# Fitting an antibody to an Mga helix-turn-helix domain

A protein surface that mixes charged and oily side chains poses an awkward chemical problem. A binder has to cover the hydrocarbon without stranding nearby charges away from water. The site here, on an Mga helix-turn-helix domain-containing protein from Bacillota, is such a surface: lysines and glutamates sit beside leucine and isoleucine, mostly on helices.

Target sequence: MYYLGVPNMAQKGMKMVNTQLLKKKIKSSGLKMKYLAKKLGISQYGLSLKIDGVNEFKASEIKIISQELKIGPEEKEIIFFT

Starting antibody Fv: VH: QVQLVQSGAEVKKPGSSVKVSCKASGGTSSDLLISWVRQAPGQGLEWMGWIFLHDGDPNYAQKFQGRVIITADESSNTAYMELNSLKSEDTAVYYCAKLEVVRLNGGGPGHTLIFDIWGQGTMVTVSS VL: DIVLTQTPLSLPVSLGDQASISCRSSQSLLASNGDNLLHWYLQKPGQSPKLLIYKNFNRGSGVPDRFSGSGSGTDFTLKISRVEAEDLGVYFCSQSLSVNSLTFGAGTKLELK

Backbone model:
């Protein structure tokens, strides 16, 4: 089996989300997981995996979730681009 | 550009609390990352924690977790640091500083934090 | 926490001397992209600290080119090619490998002999 067409996450310098900061931000916002998942166009389970760092956020998802949580440019860097 | 002005010196008794303010002015950004750092007389620098002014969610150095409360008032562009259960070893100059998020070269993920602009410092003396 | 060990703690100099200050880290500060996440600050007598060097090789705004950083990984050196009176004070190295843990060296006092 050849890996062509499937990204090798380890070779691409996979981003590591700061799970603790992101969870704190979501909690303080008062926004529900169901609402955020709907805004991202993914399931609640899918969102939880991204928040826990199991799956990577897409650039479009970072943009949307940052807008919903009112995360500014510098805070975005420390949460999503660790 | 951005300037940080801190509240005046304080003399406190052991067991009491102190709250130091740090008002940001100038600049064009409302997304300021303010850090607190202390320096005991003749000693080095010790990071205490940071907060974004706009959202009020602090992060603490592990040493100070449970003793320090860092807050922000976005409407006045002011950060606060409150240290409780004061002891004589808490005698120090307390600085606020604006952190700058610096991206790593080469386009990969990652960043580092530098202390860009510092307040003038607030002397807190704890004595009986 | 990452421990930064500075040597010497006191460095007596004459004006015009070259000075070197060492900072050793308990862990590598080399990021995956090759950047060294080691910074230097100068605190002049009676003043707040000010940024001198960031990511080991980059001078802060207005910092003269007589200041330079060298080293990588765990061993770093700040060099001053010709000490001037305005350079006197305490030099601190600092690291921010993680946003949750920022640490400083104990400082090196650059003073006239």
């Amino acid at each position: 089996m050849y890996y062509l067409g499937v990204p090798n996450m380890a070779q691409k310098g996979m981003k590591m989300v700061n799970t603790q900061l992101l969870k704190k931000k979501i909690k303080s916002s008062g926004l529900k997981m169901k609402y955020l998942a709907k805004k991202l166009g993914i399931s609640q389970y899918g969102l939880s995996l991204k928040i826990d760092g199991v799956n990577e956020f897409k650039a479009s998802e970072i943009k949307i979730i940052s807008q919903e949580l009112k995360i500014g440019p510098e805070e975005k860097e420390i949460i999503f681009f660790t | 550009q951005v300037q940080l002005v801190q509240s005046g010196a304080e003399v406190k008794k052991p067991g009491s609390s102190v709250k130091v303010s740090c008002k940001a002015s100038g600049g064009t950004s409302s997304d300021l990352l303010i850090s607190w750092v202390r320096q005991a007389p003749g000693q080095g620098l010790e990071w205490m924690g940071w907060i974004f002014l706009h959202d009020g969610d602090p992060n603490y150095a592990q040493k100070f977790q449970g003793r320090v409360i860092i807050t922000a008032d976005e409407s006045s562009n002011t950060a606060y640091m409150e240290l409780n259960s004061l002891k004589s070893e808490d005698t120090a100059v307390y600085y606020c500083a604006k952190l700058e998020v610096v991206r790593l070269n080469g386009g990969g993920p990652g960043h580092t934090l530098i202390f860009d602009i510092w307040g003038q410092g607030t002397m807190v003396t704890v004595s009986s | 926490d990452i421990v930064l060990t500075q040597t010497p703690l006191s460095l007596p100099v004459s004006l015009g001397d070259q000075a070197s200050i060492s900072c050793r880290s308990s862990q590598s500060l080399l990021a995956s992209n090759g950047d060294n996440l080691l910074h230097w600050y100068l605190q002049k007598p009676g003043q707040s600290p000010k940024l001198l060097i960031y990511k080991n090789f980059n001078r802060g705004s207005g910092v003269p080119d007589r200041f330079s950083g060298s080293g990588s990984g765990t061993d770093f050196t700040l060099k001053i090619s010709r000490v001037e009176a305005e350079d006197l004070g305490v030099y601190f190295c600092s690291q921010s490998l993680s946003v949750n843990s920022l640490t400083f060296g104990a400082g090196t006092k650059l003073e006239l002999k």

H: and L: mark the antibody's heavy and light chains, and residues without a prefix belong to the target. Numbering runs sequentially along each chain rather than following an antibody scheme. All structures and binding changes here are computed by a model, and none is measured. Each candidate is built on the reference, the best design so far, and compared with it.

1. H:Asp57 to Leu makes predicted binding stronger. In the second heavy-chain binding loop, CDR-H2, the aspartate hydrogen-bonds to Ser28. Leucine gives up that bond and rests against both Ser28 and Lys25. Lysine has a long hydrocarbon stem beneath its charge, and covering it may be worth more than the lost bond. This candidate becomes the reference.

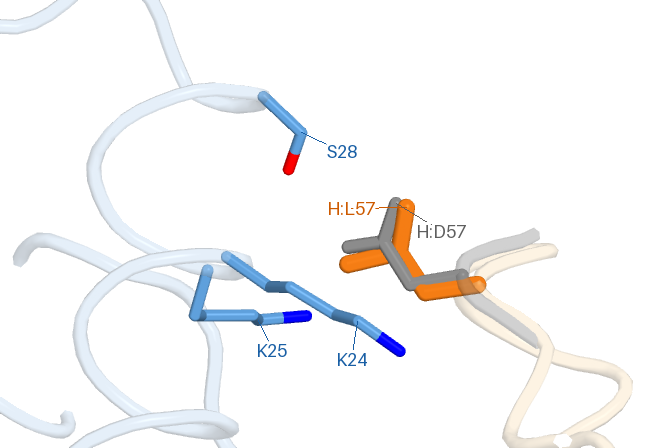
H:Asp57 to Leu beside Lys24, Lys25 and Ser28, with the old side chain in gray, the new one in orange and the target's residues in blue. The close-ups each come from a single predicted structure, whose polar contacts are dashed; only those that persist from model to model count as bonds in the text.

2. With H:Asp55 to Pro and H:His111 to Phe, predicted binding is much weaker. In the reference, H:Asp55 forms a salt bridge with Lys25 while sitting near the like-charged Glu75. H:His111, in CDR-H3, touches Ile78 and hydrogen-bonds to the backbone of Glu77. Neither new side chain can make those polar contacts, and proline also constrains the loop. The model cannot place this candidate reliably, and either edit could be responsible.

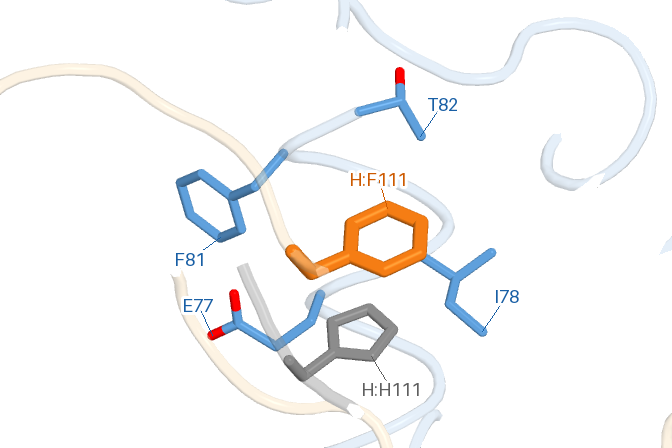
H:His111 to Phe, with Glu77, Ile78, Phe81 and Thr82.

3. Predicted binding is reduced by H:Glu100 to Lys together with L:Val99 to Pro. The CDR-H3 glutamate only grazes Glu74, so reversing its charge looks attractive, but the lysine finds no lasting partner. In CDR-L3, proline touches Ile78 as valine does. Elsewhere, H:Leu113 gains contact with Ile78, while H:Gly110 loses its backbone hydrogen bond with Phe81. That loss may matter, though it cannot be traced to one edit.

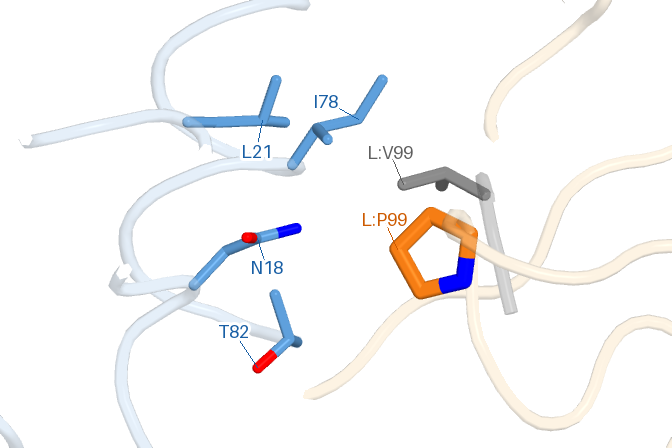
L:Val99 to Pro, with Asn18, Leu21, Ile78 and Thr82.

4. H:Phe52 to Tyr sharply reduces predicted binding. This CDR-H2 ring lies against Glu74, Glu75 and Ile78 in the reference. Tyrosine adds only a hydroxyl, yet no dependable binding geometry emerges. A plausible reading is that the ring sits in a close, nonpolar fit that does not accept a polar group.

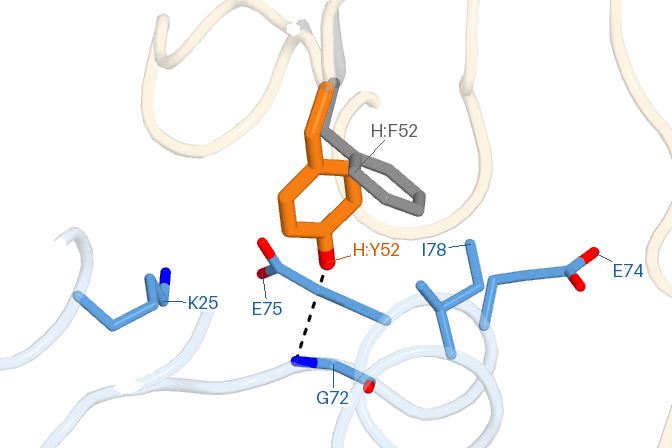
H:Phe52 to Tyr, with Lys25, Gly72, Glu74, Glu75 and Ile78.

5. Pairing H:Phe52 to His with H:His111 to Arg leaves predicted binding far weaker. Both original residues touch Ile78. The edits put a smaller, polar ring at one position and a long, charged chain at the other, which may spoil the cover over that isoleucine. The modelled complex is too uncertain to show new contacts or separate the two effects.

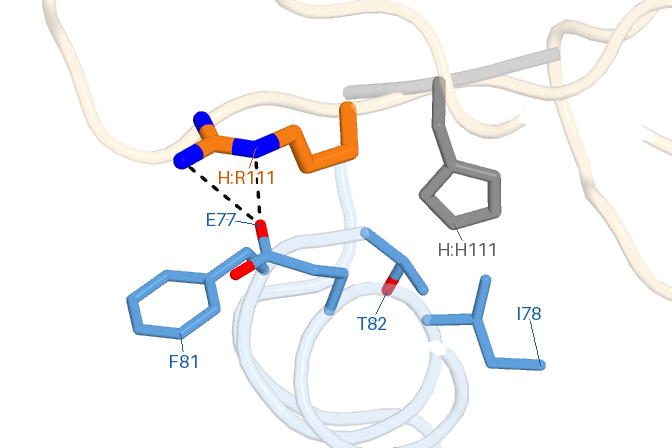
H:His111 to Arg, with Glu77, Ile78, Phe81 and Thr82.

6. For H:Leu113 to Arg, predicted binding is greatly reduced. This CDR-H3 leucine only brushes Ile78, so its target contacts do not explain so large a change. It may help support the loop, or arginine may bring charge too close to a nonpolar patch. With no trustworthy model of the complex, both remain guesses.

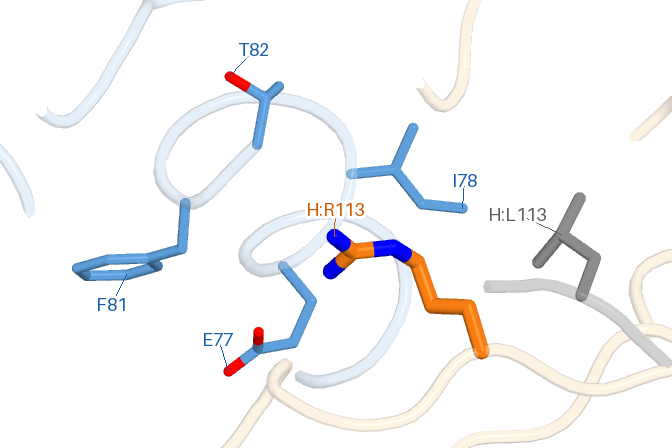
H:Leu113 to Arg, with Glu77, Ile78, Phe81 and Thr82.

7. Predicted binding becomes much weaker when the edit is H:Arg103 to Leu. The arginine, also in CDR-H3, lies along Glu77 and forms a salt bridge with it. Leucine offers hydrocarbon but no charge, and the antibody no longer settles convincingly on the target. This position appears to need a positive partner for the glutamate.

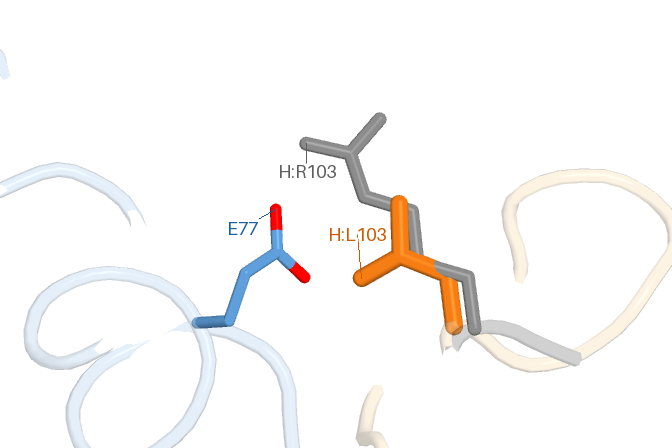
H:Arg103 to Leu near Glu77, with the variant laid onto the earlier design's pose.

8. H:Val101 to His gives weaker predicted binding. The CDR-H3 valine nestles against Glu74, Glu77 and Ile78. Histidine keeps the latter two contacts and hydrogen-bonds to Glu74, but its neighbours rearrange. H:Leu33 reaches Ile78 and H:His111 gains bonds to Glu77 and Phe81, while the H:Arg103 salt bridge, the H:Gly110 bond to Phe81 and the H:Leu57 contact with Ser28 disappear. The larger side chain seems to disturb more than it adds.

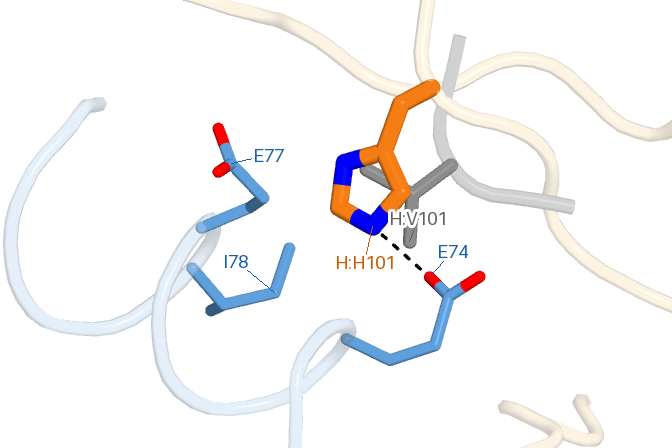
H:Val101 to His, with Glu74, Glu77 and Ile78.

9. With H:Phe52 to Arg, predicted binding is far weaker. A positive charge might seem a natural match for Glu74 and Glu75, but no credible complex results. The phenylalanine probably serves as a nonpolar surface against their stems and Ile78, a job that arginine does poorly.

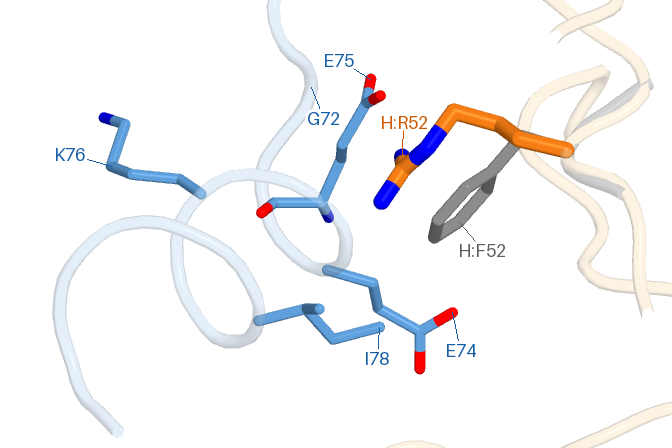
H:Phe52 to Arg, laid onto the earlier design's pose, with Gly72, Glu74, Glu75, Lys76 and Ile78.

10. L:Leu97 to Gln and L:Asn100 to Asp together improve predicted binding. Both are in CDR-L3, at the fringe of the interface. Position 97 has no persistent target contact before or after, and position 100 trades a glancing touch on Asn18 for one on Gln20. These contacts do not account for the gain. Both edits carry forward in the new reference.

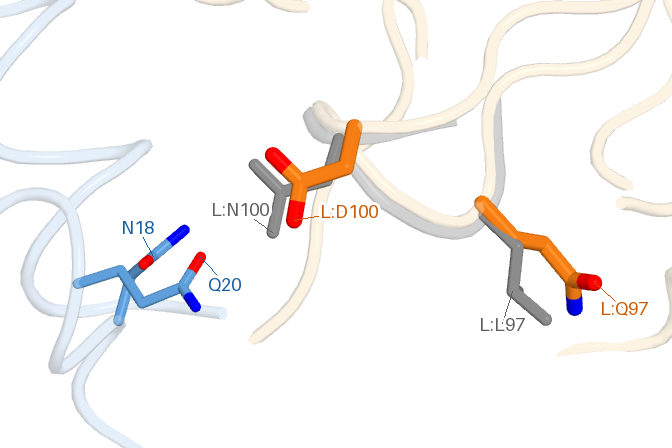
L:Asn100 to Asp and L:Leu97 to Gln, with Asn18 and Gln20.

11. Predicted binding is heavily reduced with H:His54 to Gln and H:Val101 to Lys. In the reference, the CDR-H2 histidine hydrogen-bonds to the backbone of Lys70. The valine sits against Glu74, Glu77 and Ile78, with its backbone bonded to Glu74. The candidate's placement is unreliable. Crowding at position 101 would agree with candidate 8, but the other edit may contribute.

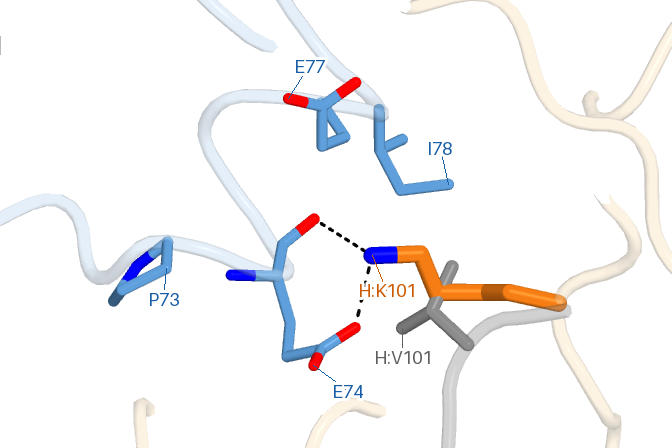
H:Val101 to Lys, with Pro73, Glu74, Glu77 and Ile78.

12. H:Arg103 to Lys leaves predicted binding essentially unchanged. Lysine reproduces both the packing against Glu77 and the salt bridge. Set beside candidate 7, this suggests that a long, positive side chain matters more than arginine's particular shape. The reference keeps arginine.

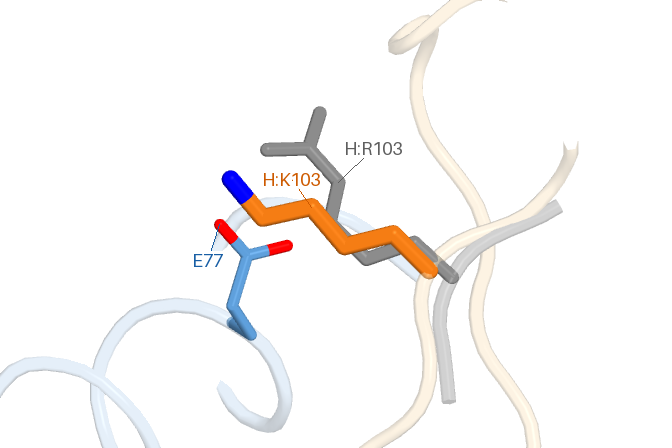
H:Arg103 to Lys beside Glu77.

13. Predicted binding is stronger with H:Pro58 to Ser. Both residues hydrogen-bond to Lys24 through their backbone, so the visible change is next door in CDR-H2: H:Leu57 leaves Ser28 and gains Leu21 and Glu75. Removing proline's constraint may let the leucine settle into a better position. The serine joins the reference.

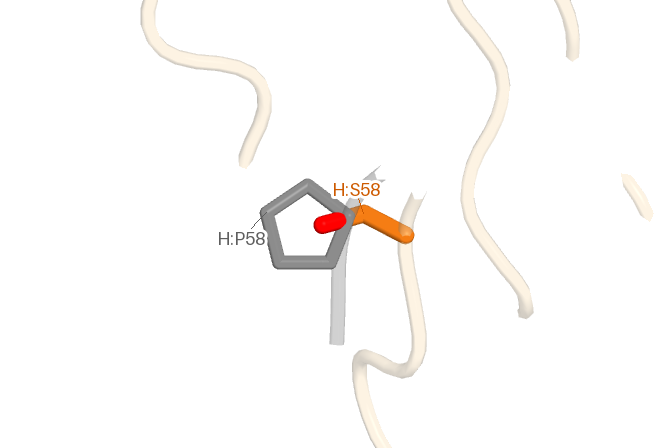
H:Pro58 to Ser, with no target residue close enough to be drawn.

14. The combination of H:Asp55 to Asn and H:Gly110 to Ser makes predicted binding much weaker. Asparagine exchanges the Lys25 salt bridge and the repulsion from Glu75 for a hydrogen bond to Glu75. Serine bonds to Lys15, but the glycine's backbone bond with Phe81 is gone. H:His54 also loses a bond to Glu75, H:Leu57 leaves Leu21, and H:Glu100 comes near the like-charged Glu74. CDR-H3 may depend on glycine's flexibility, though this pair cannot establish that.

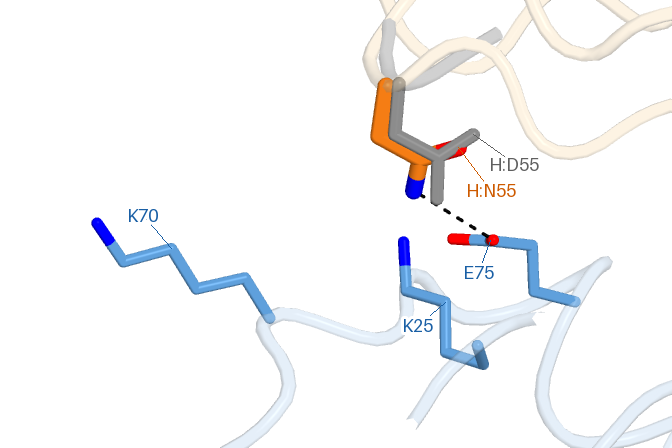
H:Asp55 to Asn, with Lys25, Lys70 and Glu75.

15. H:Arg103 to Lys, now on the reference containing H:Ser58, again leaves predicted binding about the same. Either side chain lies against Glu77 and pairs with its charge, and arginine stays.

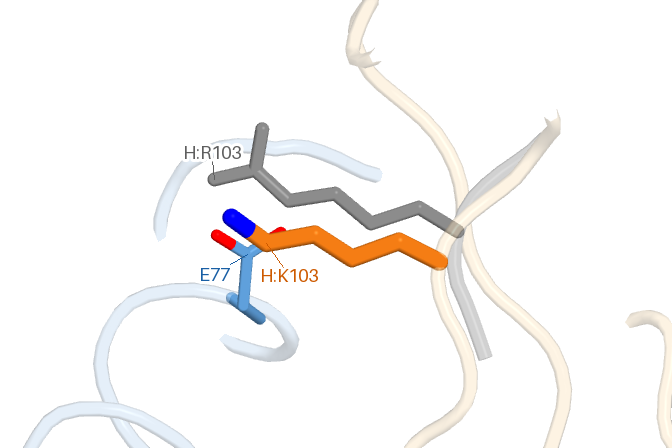
H:Arg103 to Lys next to Glu77.

16. On the current reference, H:Phe52 to Arg makes predicted binding far weaker, as it does in candidate 9. The ring's contacts with Glu74, Glu75 and Ile78 give way to an uncertain complex. The intervening edits have apparently not relaxed the need for a nonpolar ring.

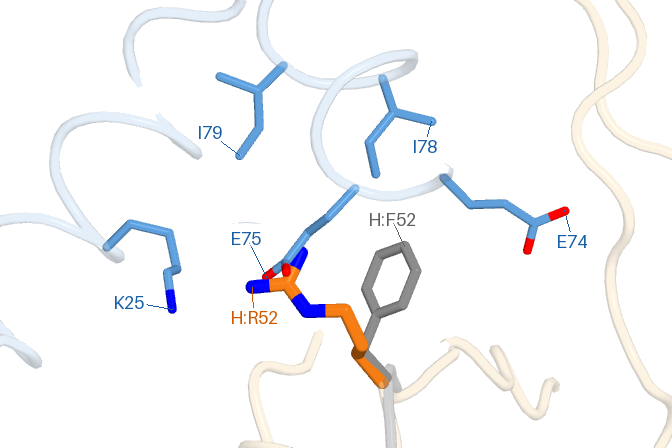
H:Phe52 to Arg, laid onto the earlier design's pose, with Lys25, Glu74, Glu75, Ile78 and Ile79.

17. With H:Ser58 to Asn and L:Val99 to Trp, predicted binding is reduced. Asparagine keeps the backbone bond to Lys24 and adds a side-chain bond. Tryptophan reaches Asn18, Gln20 and Leu21 but gives up valine's contact with Ile78. The new contacts may not make up for uncovering the isoleucine, although neither edit is tested alone.

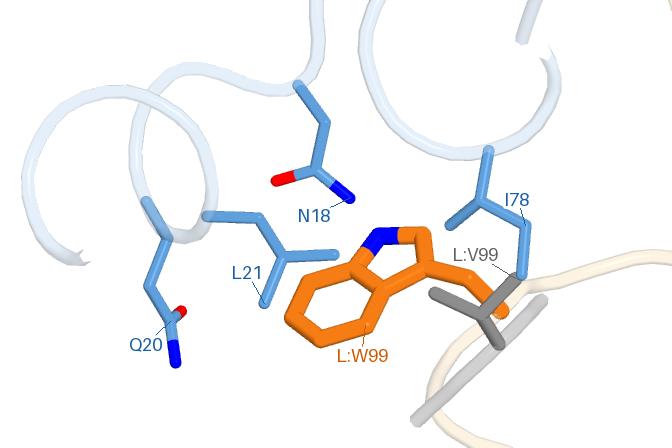
L:Val99 to Trp, with Asn18, Gln20, Leu21 and Ile78.

18. Predicted binding is improved by H:His54 to Lys with H:Asp55 to Ser. The histidine touches and hydrogen-bonds to Glu75, whereas lysine holds no regular contact. Serine takes over the bonding to Glu75, dropping aspartate's Lys25 salt bridge and its repulsion from Glu75. A more positive loop may suit this acidic stretch, even though H:Glu100 now sits near Glu74. Asparagine makes a similar exchange in candidate 14 with the opposite result, so that exchange alone cannot be credited. Both edits are kept.

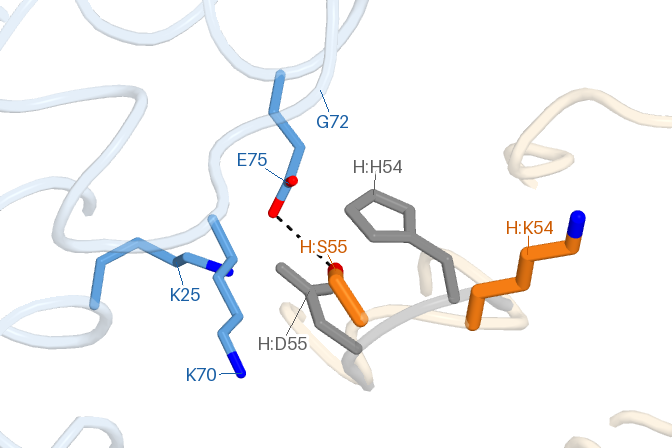
H:Asp55 to Ser and H:His54 to Lys, with Lys25, Lys70, Gly72 and Glu75.

Candidate 18 is the best design overall, with a confidently modelled interface and much stronger predicted binding than the start. It carries H:Lys54, H:Ser55, H:Leu57, H:Ser58, L:Gln97 and L:Asp100.

Final design: VH: QVQLVQSGAEVKKPGSSVKVSCKASGGTSSDLLISWVRQAPGQGLEWMGWIFLKSGLSNYAQKFQGRVIITADESSNTAYMELNSLKSEDTAVYYCAKLEVVRLNGGGPGHTLIFDIWGQGTMVTVSS VL: DIVLTQTPLSLPVSLGDQASISCRSSQSLLASNGDNLLHWYLQKPGQSPKLLIYKNFNRGSGVPDRFSGSGSGTDFTLKISRVEAEDLGVYFCSQSQSVDSLTFGAGTKLELK

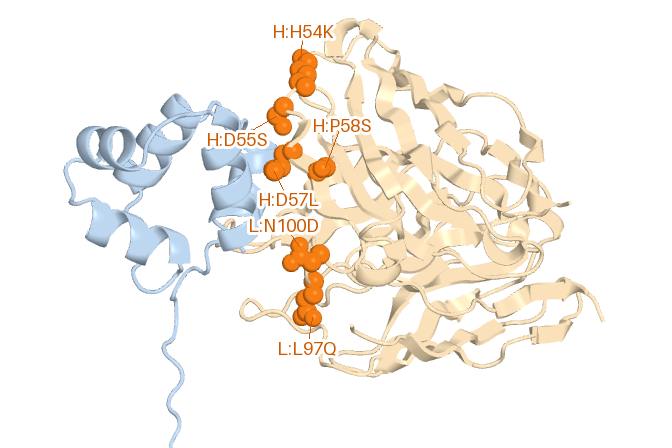
The whole final complex, with the target in pale blue, the antibody in pale orange and side chains that differ from the start as orange spheres.

The predictions favor a close, largely nonpolar cover over Ile78, supplied by H:Trp50, H:Phe52, H:Val101, H:His111 and L:Val99. Position H:52 wants phenylalanine despite the glutamates beside it, and H:101 appears to want a compact side chain. Leucine at H:57 suits Leu21 and the stems of Lys24, Lys25 and Glu75, especially with serine in place of proline at H:58.

Around that core, the predictions favor arginine or lysine at H:103 facing Glu77, although the final model shows only packing there. Lysine at H:54 and serine at H:55 are favored as a pair near Glu75. The backbone bonds from H:Ser58 to Lys24 and from H:Gly110 to Phe81 look worth preserving. The edits to avoid are polar or charged replacements at H:52, arginine at H:113, loss of the positive charge at H:103, and bulkier residues that gain a contact while disturbing the fit around Ile78.